Student: How does a small helical binder grip a site where aromatic rings sit among charged side chains, so that it must cover greasy surface without stranding a charge? Our target is archease from Saccharolobus solfataricus.

Target sequence: MRQFEFFEHTADVGIKSYGRSLEEAFSNAALGVFEVITDTSKVRPVEYREIYLNGYDLENLLYKWIEELLYYYDSELMIFSKFDLMIDQDSITLEGKAWGERFNDKIHERRTVVKAMTYHQLSIEKTESGYVITFVVDI

Starting minibinder, 63 residues: NSLEERRRKVEEKAREVSPRVKRENLSPAKLRRFIDGYGRHLGEKYGVSADDAREILARVLNE

In silico complex, binder last:
């Protein structure tokens, strides 16, 4: 008989983002992630990182998009507030620039660490007015 | 929708993404992580258990 066992207990945040185009919806998904981390209205779009991604489908492309931005946060303390994207749905590619600056305690609010992007509840829905993206990140 | 039909949709999607997944040459650890997460996503989307969807995805990727 087992003496004890561990069970997972994680905190999650669900994000729903909207856009009139797929590029806008992806941009707003990223903005939502960084709003969990800080007040994005205080993030000046003065530096950028170039992003080039290939996905297996649109859902995986979204996953890789958020994962790439979190990589820059983890490795360089970059926080982003503006995005210039092009998505090719036929080739399932994303390219563009994420604009922001490095986190500075004198300027930026310290909110929550986002640990990881997940596939949980991930959906990308085309509507008459555009796109709705739903997804969950681990905090 | 019969369970057989729902499983067929999972397999169809797995076959759709498989060439791109294989082309990326994921490490064994990254591949397991992908199967766990993306497989669960397929189960949620098509109404199949996470374990069943993961098994289908893993089988297709091993072909």
């Amino acid at each position: 008989m087992r003496q004890f066992e561990f069970f997972e207990h994680t905190a999650d945040v669900g994000i729903k983002s909207y856009g009139r185009s797929l590029e806008e919806a992806f941009s707003n998904a990223a903005l939502g992630v960084f709003e969990v981390i800080t007040d994005t209205s205080k993030v000046r779009p003065v530096e950028y990182r170039e992003i080039y991604l290939n996905g297996y489908d649109l859902e995986n492309l979204l996953y890789k998009w958020i994962e790439e931005l979190l990589y820059y946060y983890d490795s360089e303390l970059m926080i982003f507030s503006k995005f210039d994207l092009m998505i090719d749905q036929d080739s399932i590619t994303l390219e563009g620039k994420a604009w922001g600056e490095r986190f500075n305690d004198k300027i930026h609010e310290r909110r929550t660490v986002v640990k990881a992007m997940t596939y949980h509840q991930l959906s990308i829905e085309k509507t008459e007015s555009g796109y709705v993206i739903t997804f969950v990140v681990d905090i | 929708n019969s369970l057989e039909e729902r499983r067929r949709k999972v397999e169809e999607k797995a076959r759709e993404v498989s060439p791109r997944v294989k082309r990326e040459n994921l490490s064994p650890a990254k591949l397991r992580r992908f199967i766990d997460g993306y497989g669960r996503h397929l189960g949620e989307k098509y109404g199949v258990s996470a374990d069943d969807a993961r098994e289908i995805l893993a089988r297709v990727l091993n072909e």

Tutor: Every structure and binding outcome we discuss is computed, not measured. The binder's first helix lies against target Tyr56 and Asp57, and its second reaches the loop from Tyr119 to Leu122. The residues we name below 50 are the binder's, and the rest are the target's. Each candidate is compared with the parent, the best design so far.

Student: Binder Glu24 packs against and hydrogen-bonds to target Tyr56, and forms a salt bridge with Lys64. Suppose I claim p.Glu24Asp makes a better binder. Do you agree?

Tutor: I agree; it is predicted to bind better and becomes the parent. Asp24 keeps the same contacts, so they don't explain the gain. Perhaps the shorter side chain gives up less freedom on binding.

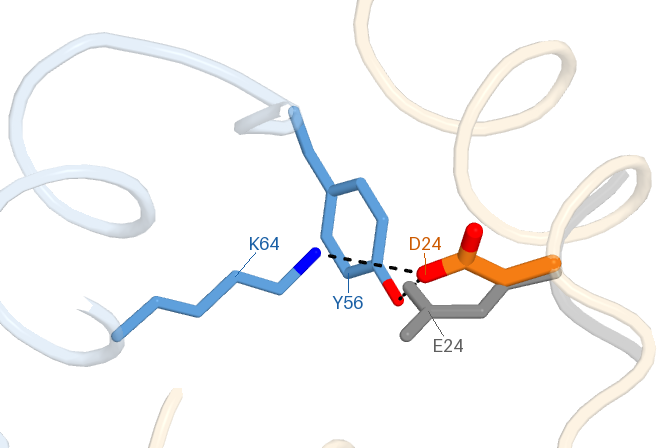
The p.Glu24Asp mutation beside target Tyr56 and Lys64, with the old side chain gray, the new one orange and target residues blue. Here and below, any dashes link polar atoms that lie close in one sampled model; the discussion ignores those that don't recur across predictions.

Student: Arg20 rests against target Tyr56 and Ile92, and Val21 against Tyr56. Would p.Arg20Met with p.Val21Tyr improve on the parent?

Tutor: No, it is a large predicted setback, with no reliable placement on the target. A bulky ring at 21 may crowd Tyr56, though either mutation could be responsible.

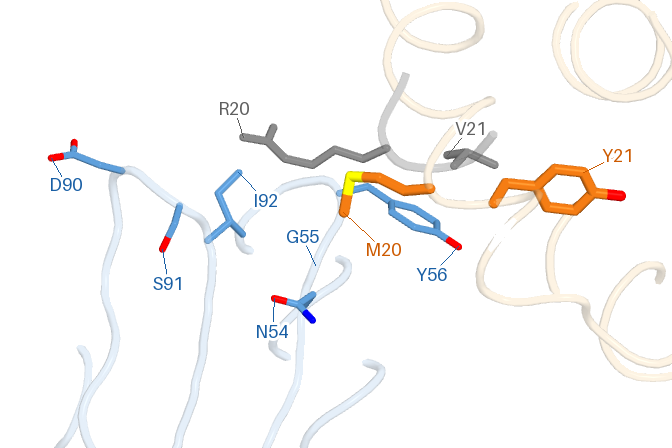
Mutations p.Arg20Met and p.Val21Tyr near target Tyr56 and Ile92.

Student: Would p.Arg20Pro alone, replacing that same arginine, be worth keeping?

Tutor: No, predicted binding declines. Pro20 touches Tyr56 but not Ile92, while Val17 loses target Asp57 and Asp24 loses its salt bridge. Proline's short, rigid ring may shift the first helix.

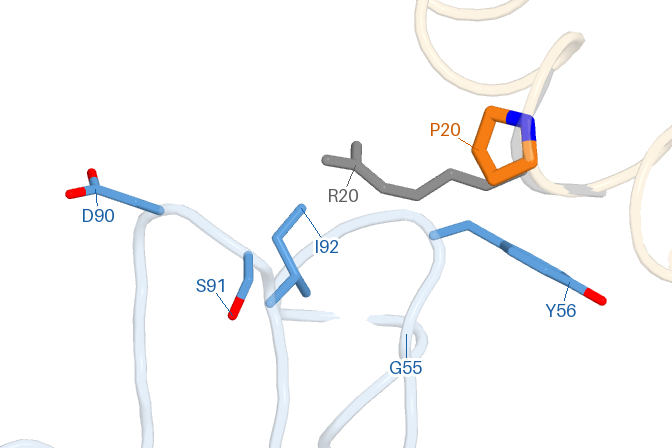
Mutation p.Arg20Pro near target Tyr56 and Ile92.

Student: On the second helix, Arg33 grazes target Glu67, and Gly37 grazes Tyr119. Does p.Arg33Asp with p.Gly37Met gain or lose affinity?

Tutor: It loses predicted affinity. Met37 lies against Tyr63 and Tyr119, but Asp33 finds no steady partner. An acid near Glu67 may cost more than the added packing repays.

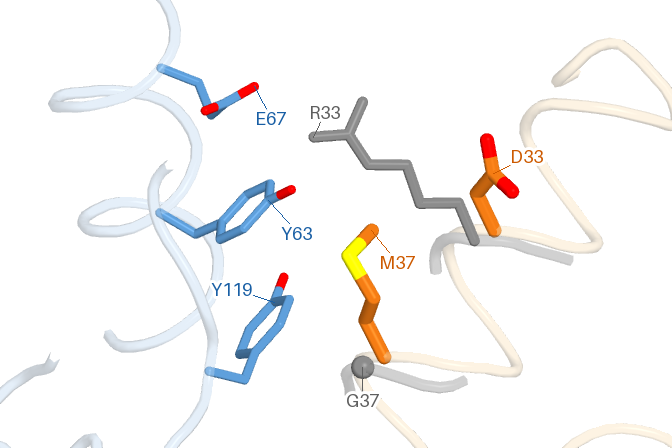
Mutations p.Gly37Met and p.Arg33Asp with target Tyr63, Glu67 and Tyr119.

Student: Val21 touches target Tyr56, Arg33 brushes Glu67, and His41 leans on Tyr119. I claim that combining p.Val21Ala, p.Arg33Lys and p.His41Leu gives a better binder. Agree or disagree?

Tutor: Agree, it is modelled to bind better, and all three enter the parent. Ala21 still touches Tyr56, Lys33 forms a salt bridge with Glu67, and Leu41 spans Tyr119 and Leu122. The charge pair and wider hydrophobic contact plausibly help, but we cannot divide the credit.

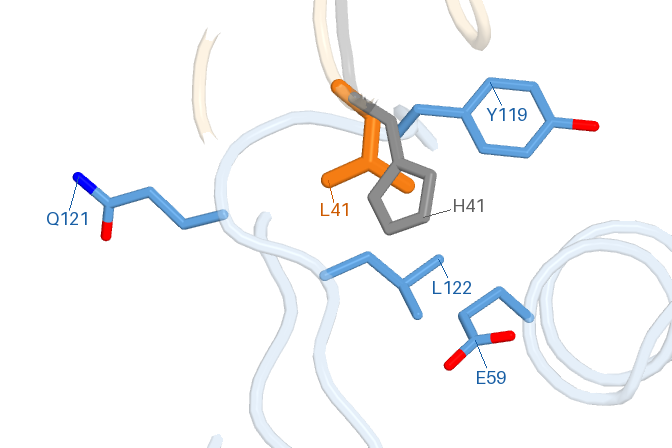
Mutation p.His41Leu among target Glu59, Tyr119, Gln121 and Leu122.

Student: Leu41 now covers target Tyr119 and Leu122, while Glu44 hydrogen-bonds to His120 and the Gln121 backbone. Would switching to p.Leu41Met with p.Glu44Gln be an improvement?

Tutor: No, the prediction is a lateral change. Met41 touches Glu59 and Tyr119, and Gln44 keeps both hydrogen bonds. These conservative replacements seem to do much the same work. The parent stays.

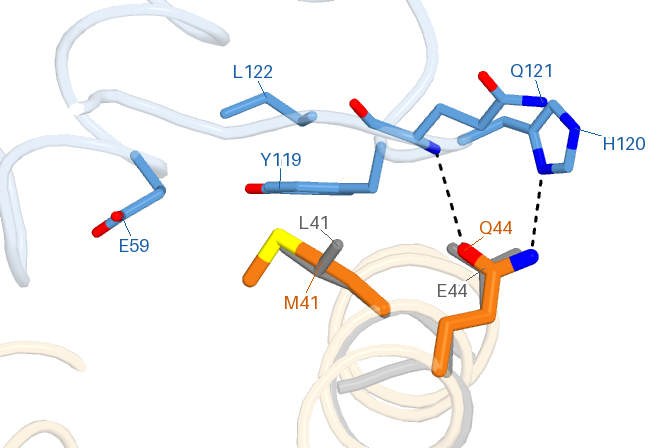
Mutations p.Leu41Met and p.Glu44Gln beside target Glu59 and the loop from Tyr119 to Leu122.

Student: Tyr38 hydrogen-bonds to target Asp57 and packs against it and Tyr119. Gly37 skims Tyr119, and Leu41 meets Tyr119 and Leu122. Are p.Gly37Val, p.Tyr38Lys and p.Leu41Tyr worth adopting together?

Tutor: No, computed binding declines sharply, and no trustworthy pose emerges. Removing a ring that links two target loops while enlarging its neighbours may spoil the fit.

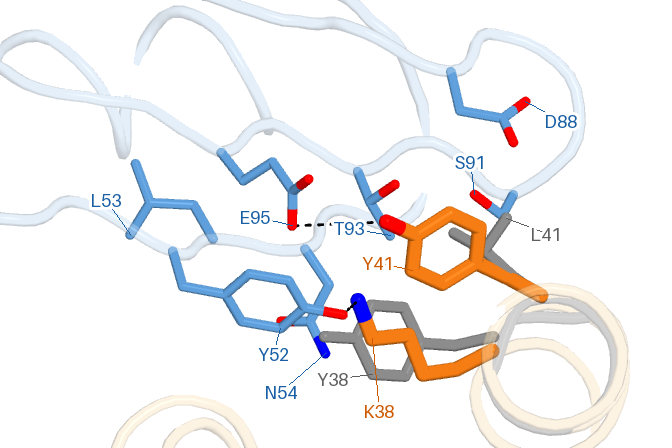
Mutations p.Leu41Tyr and p.Tyr38Lys, with the parent overlaid on the candidate's pose, near target Tyr52, Leu53, Asn54 and Ser91.

Student: Val17 and Ala21 both touch target Tyr56, and Val17 also meets Asp57. Tell me whether p.Val17Lys with p.Ala21Asp gains or loses affinity.

Tutor: It loses a great deal of predicted affinity, and its position is uncertain. Charges pressed against Tyr56 would probably have to shed water with little compensation.

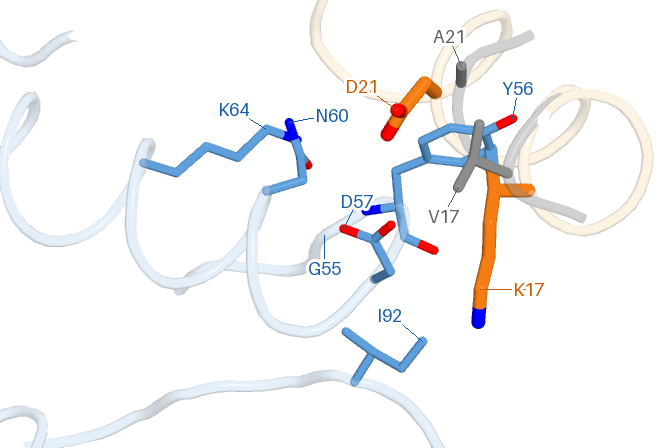
Mutations p.Val17Lys and p.Ala21Asp around target Tyr56, Asp57 and Lys64.

Student: Arg20 and Ala21 share target Tyr56, Arg20 reaches Ile92, and Leu41 covers Tyr119 and Leu122. My claim is that p.Arg20Pro, p.Ala21Val and p.Leu41Met together beat the parent.

Tutor: I disagree; predicted binding is about equal, so the parent stays. Pro20 and Val21 touch Tyr56, but the Ile92 contact and Asp24's salt bridge go. Met41 adds Glu59, and binder Arg40 now packs against and hydrogen-bonds to His120. Gains on the second helix may offset losses on the first.

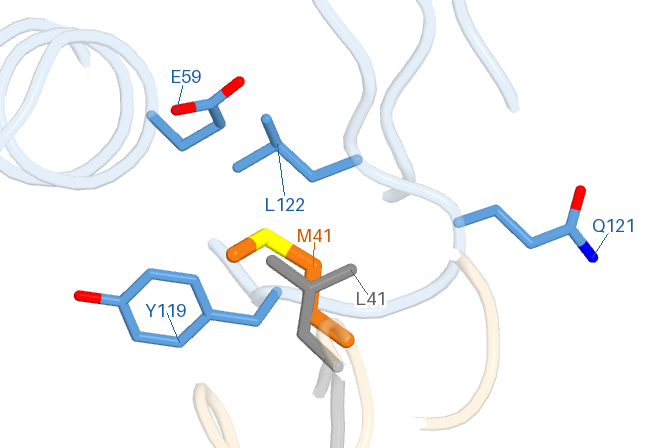
Mutation p.Leu41Met with target Glu59, Tyr119 and Leu122.

Student: Lys33 pairs with target Glu67. Would p.Lys33Leu improve our binder?

Tutor: No, it is a predicted setback. Leu33 only brushes Tyr63 and Tyr119. Because this mutation comes alone, it suggests that the salt bridge contributes.

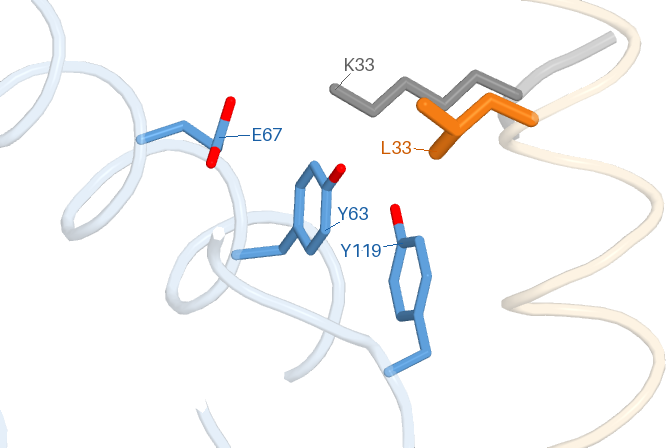
Mutation p.Lys33Leu beside target Tyr63, Glu67 and Tyr119.

Student: Take p.Arg20Met, p.Leu41Lys and p.Glu44Leu. The arginine contacts target Tyr56 and Ile92, the leucine Tyr119 and Leu122, and the glutamate His120 and Gln121. Is that set worth keeping?

Tutor: No, modelled binding falls steeply, leaving no dependable pose. Leucine's side chain cannot hydrogen-bond at 44, and lysine brings charge to a hydrophobic contact at 41. Both may add to the cost of replacing Arg20.

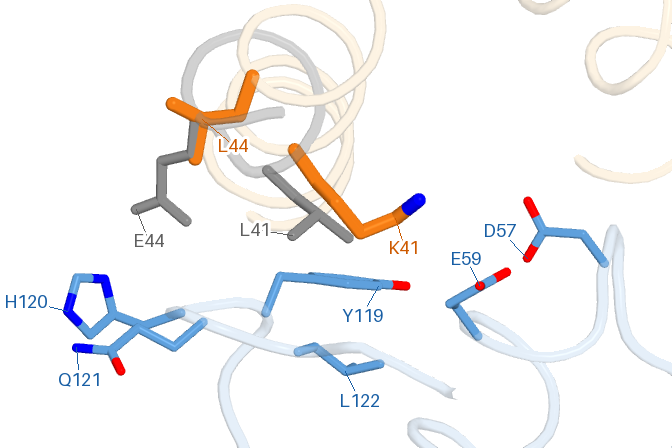
Mutations p.Leu41Lys and p.Glu44Leu along target Tyr119, His120, Gln121 and Leu122.

Student: What about p.Arg20Gln with p.Leu41Lys, changing the residues against target Ile92 and Leu122 but sparing Glu44? Is affinity gained or lost?

Tutor: Predicted affinity is lost by a wide margin, again without a convincing pose. Both Lys41 candidates fare badly, which hints that this charge is unwelcome, but both also lack Arg20.

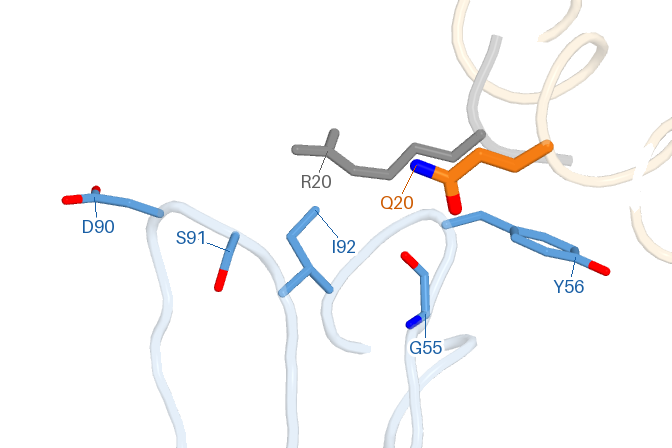
Mutation p.Arg20Gln near target Tyr56, Asp90 and Ile92.

Student: Back to Arg20 on target Tyr56 and Ile92, and Ala21 on Tyr56. I claim p.Arg20Asp with p.Ala21Val binds better. Agreed?

Tutor: No, it is predicted to bind far worse. Both residues touch Tyr56 and Arg40 engages His120, but Ile92 is released. Val17 also loses Asp57, Asp24 its salt bridge, and Phe34 its contact with Tyr119. A short acid near target Asp90 may be repelled, unsettling the interface.

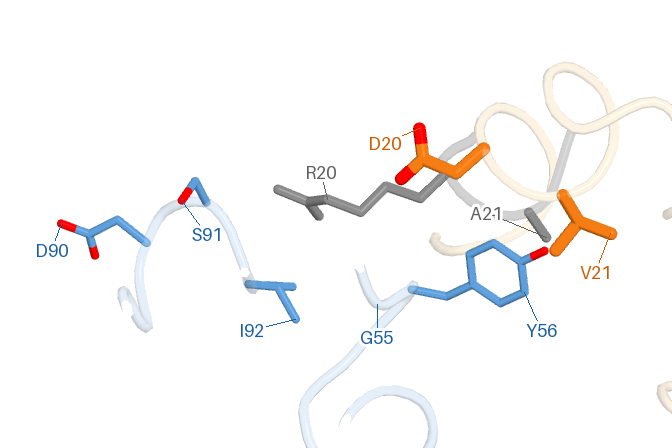
Mutations p.Arg20Asp and p.Ala21Val with target Tyr56, Asp90 and Ile92.

Student: Would p.Arg20Tyr, p.Asp24Glu and p.Leu41Met be an upgrade? In the parent, Arg20 meets target Tyr56 and Ile92, Asp24 meets Tyr56 and Lys64, and Leu41 meets Tyr119 and Leu122.

Tutor: No, it is a sideways move in the predictions, and the parent stays. All those contacts persist, Met41 adds Glu59, and Arg40 rests on His120. Tyrosine apparently has enough reach to stand in for arginine, at least in this combination.

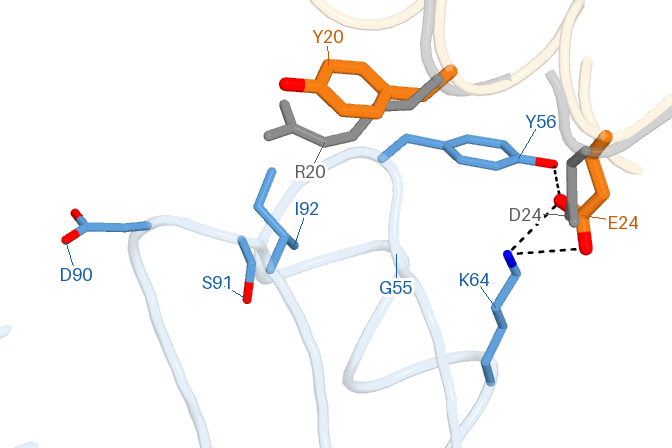
Mutations p.Arg20Tyr and p.Asp24Glu beside target Tyr56, Lys64 and Ile92.

Student: With Arg20 still spanning target Tyr56 and Ile92, and Ala21 against Tyr56, would p.Arg20Met plus p.Ala21Val be worth adopting?

Tutor: No, binding is expected to decline. Both touch Tyr56 and Arg40 engages His120, but Met20 misses Ile92 and Val17 loses Asp57. A looser first helix is the likely cost.

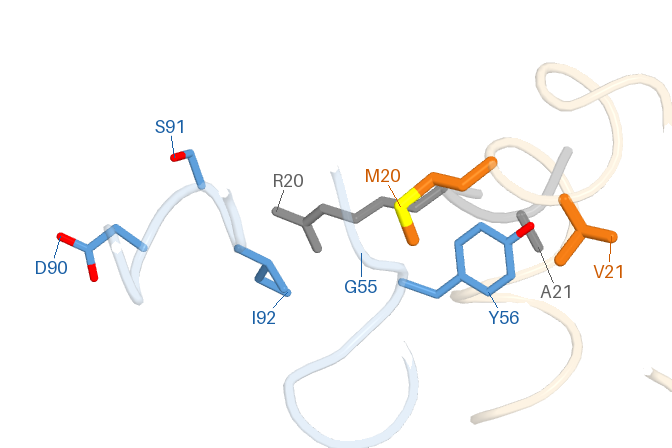
Mutations p.Arg20Met and p.Ala21Val near target Tyr56 and Ile92.

Student: The parent's Arg40 hardly reaches target His120, while Glu44 hydrogen-bonds to His120 and the Gln121 backbone. Does p.Arg40Glu with p.Glu44Gln gain or lose affinity?

Tutor: It gains predicted affinity, and both mutations are kept. Glu40 only grazes His120, and Gln44 retains just the bond to Gln121, so the contacts don't explain it. Gln44 brings no gain alongside Met41, which points tentatively to Glu40 or the pairing.

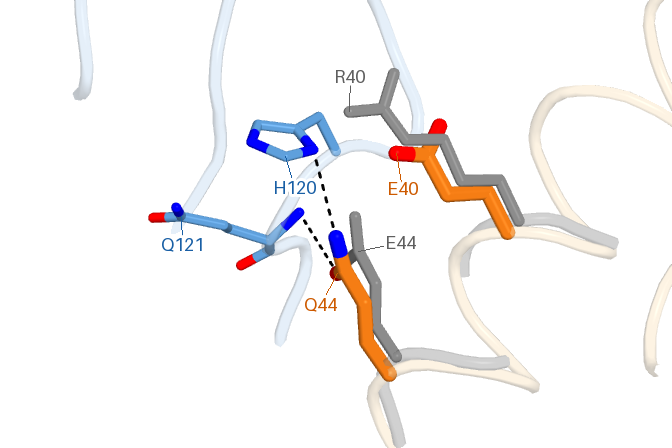
Mutations p.Glu44Gln and p.Arg40Glu beside target His120 and Gln121.

Student: Which design is best overall?

Tutor: That one, which carries p.Val21Ala, p.Glu24Asp, p.Arg33Lys, p.Arg40Glu, p.His41Leu and p.Glu44Gln. It is predicted to bind far better than the start, with a confidently modelled interface.

Final sequence: NSLEERRRKVEEKAREVSPRAKRDNLSPAKLRKFIDGYGELLGQKYGVSADDAREILARVLNE

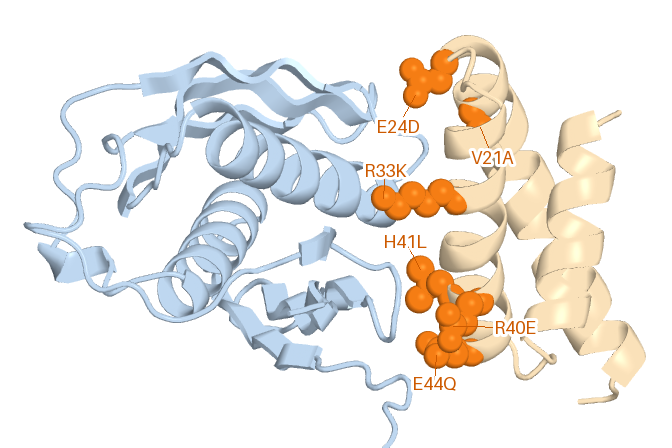
The final complex, with the target pale blue, the binder pale orange and side chains that differ from the start as orange spheres.

Student: So what does this target want from a binder?

Tutor: The predictions favor packing around target Tyr56 and Tyr119, bordered by salt bridges. On the first helix, that means compact nonpolar Val17 and Ala21 against Tyr56, and a side chain at 20, such as arginine or perhaps tyrosine, that also reaches Ile92. On the second, Phe34 and Tyr38 lay their rings against Tyr119, leucine or methionine suits 41, and glutamine or glutamate at 44 bonds to the Gln121 backbone. Glu40 is favored together with Gln44. Binder Lys13, Asp24 and Lys33 pair with target Asp57, Lys64 and Glu67, respectively.

The predictions disfavor charges at 17 and 21, a large ring at 21, an acid at 20, lysine at 38 or 41, and losing the positive charge at 33. Most of those warnings come from combined mutations, so they are less certain for any single position.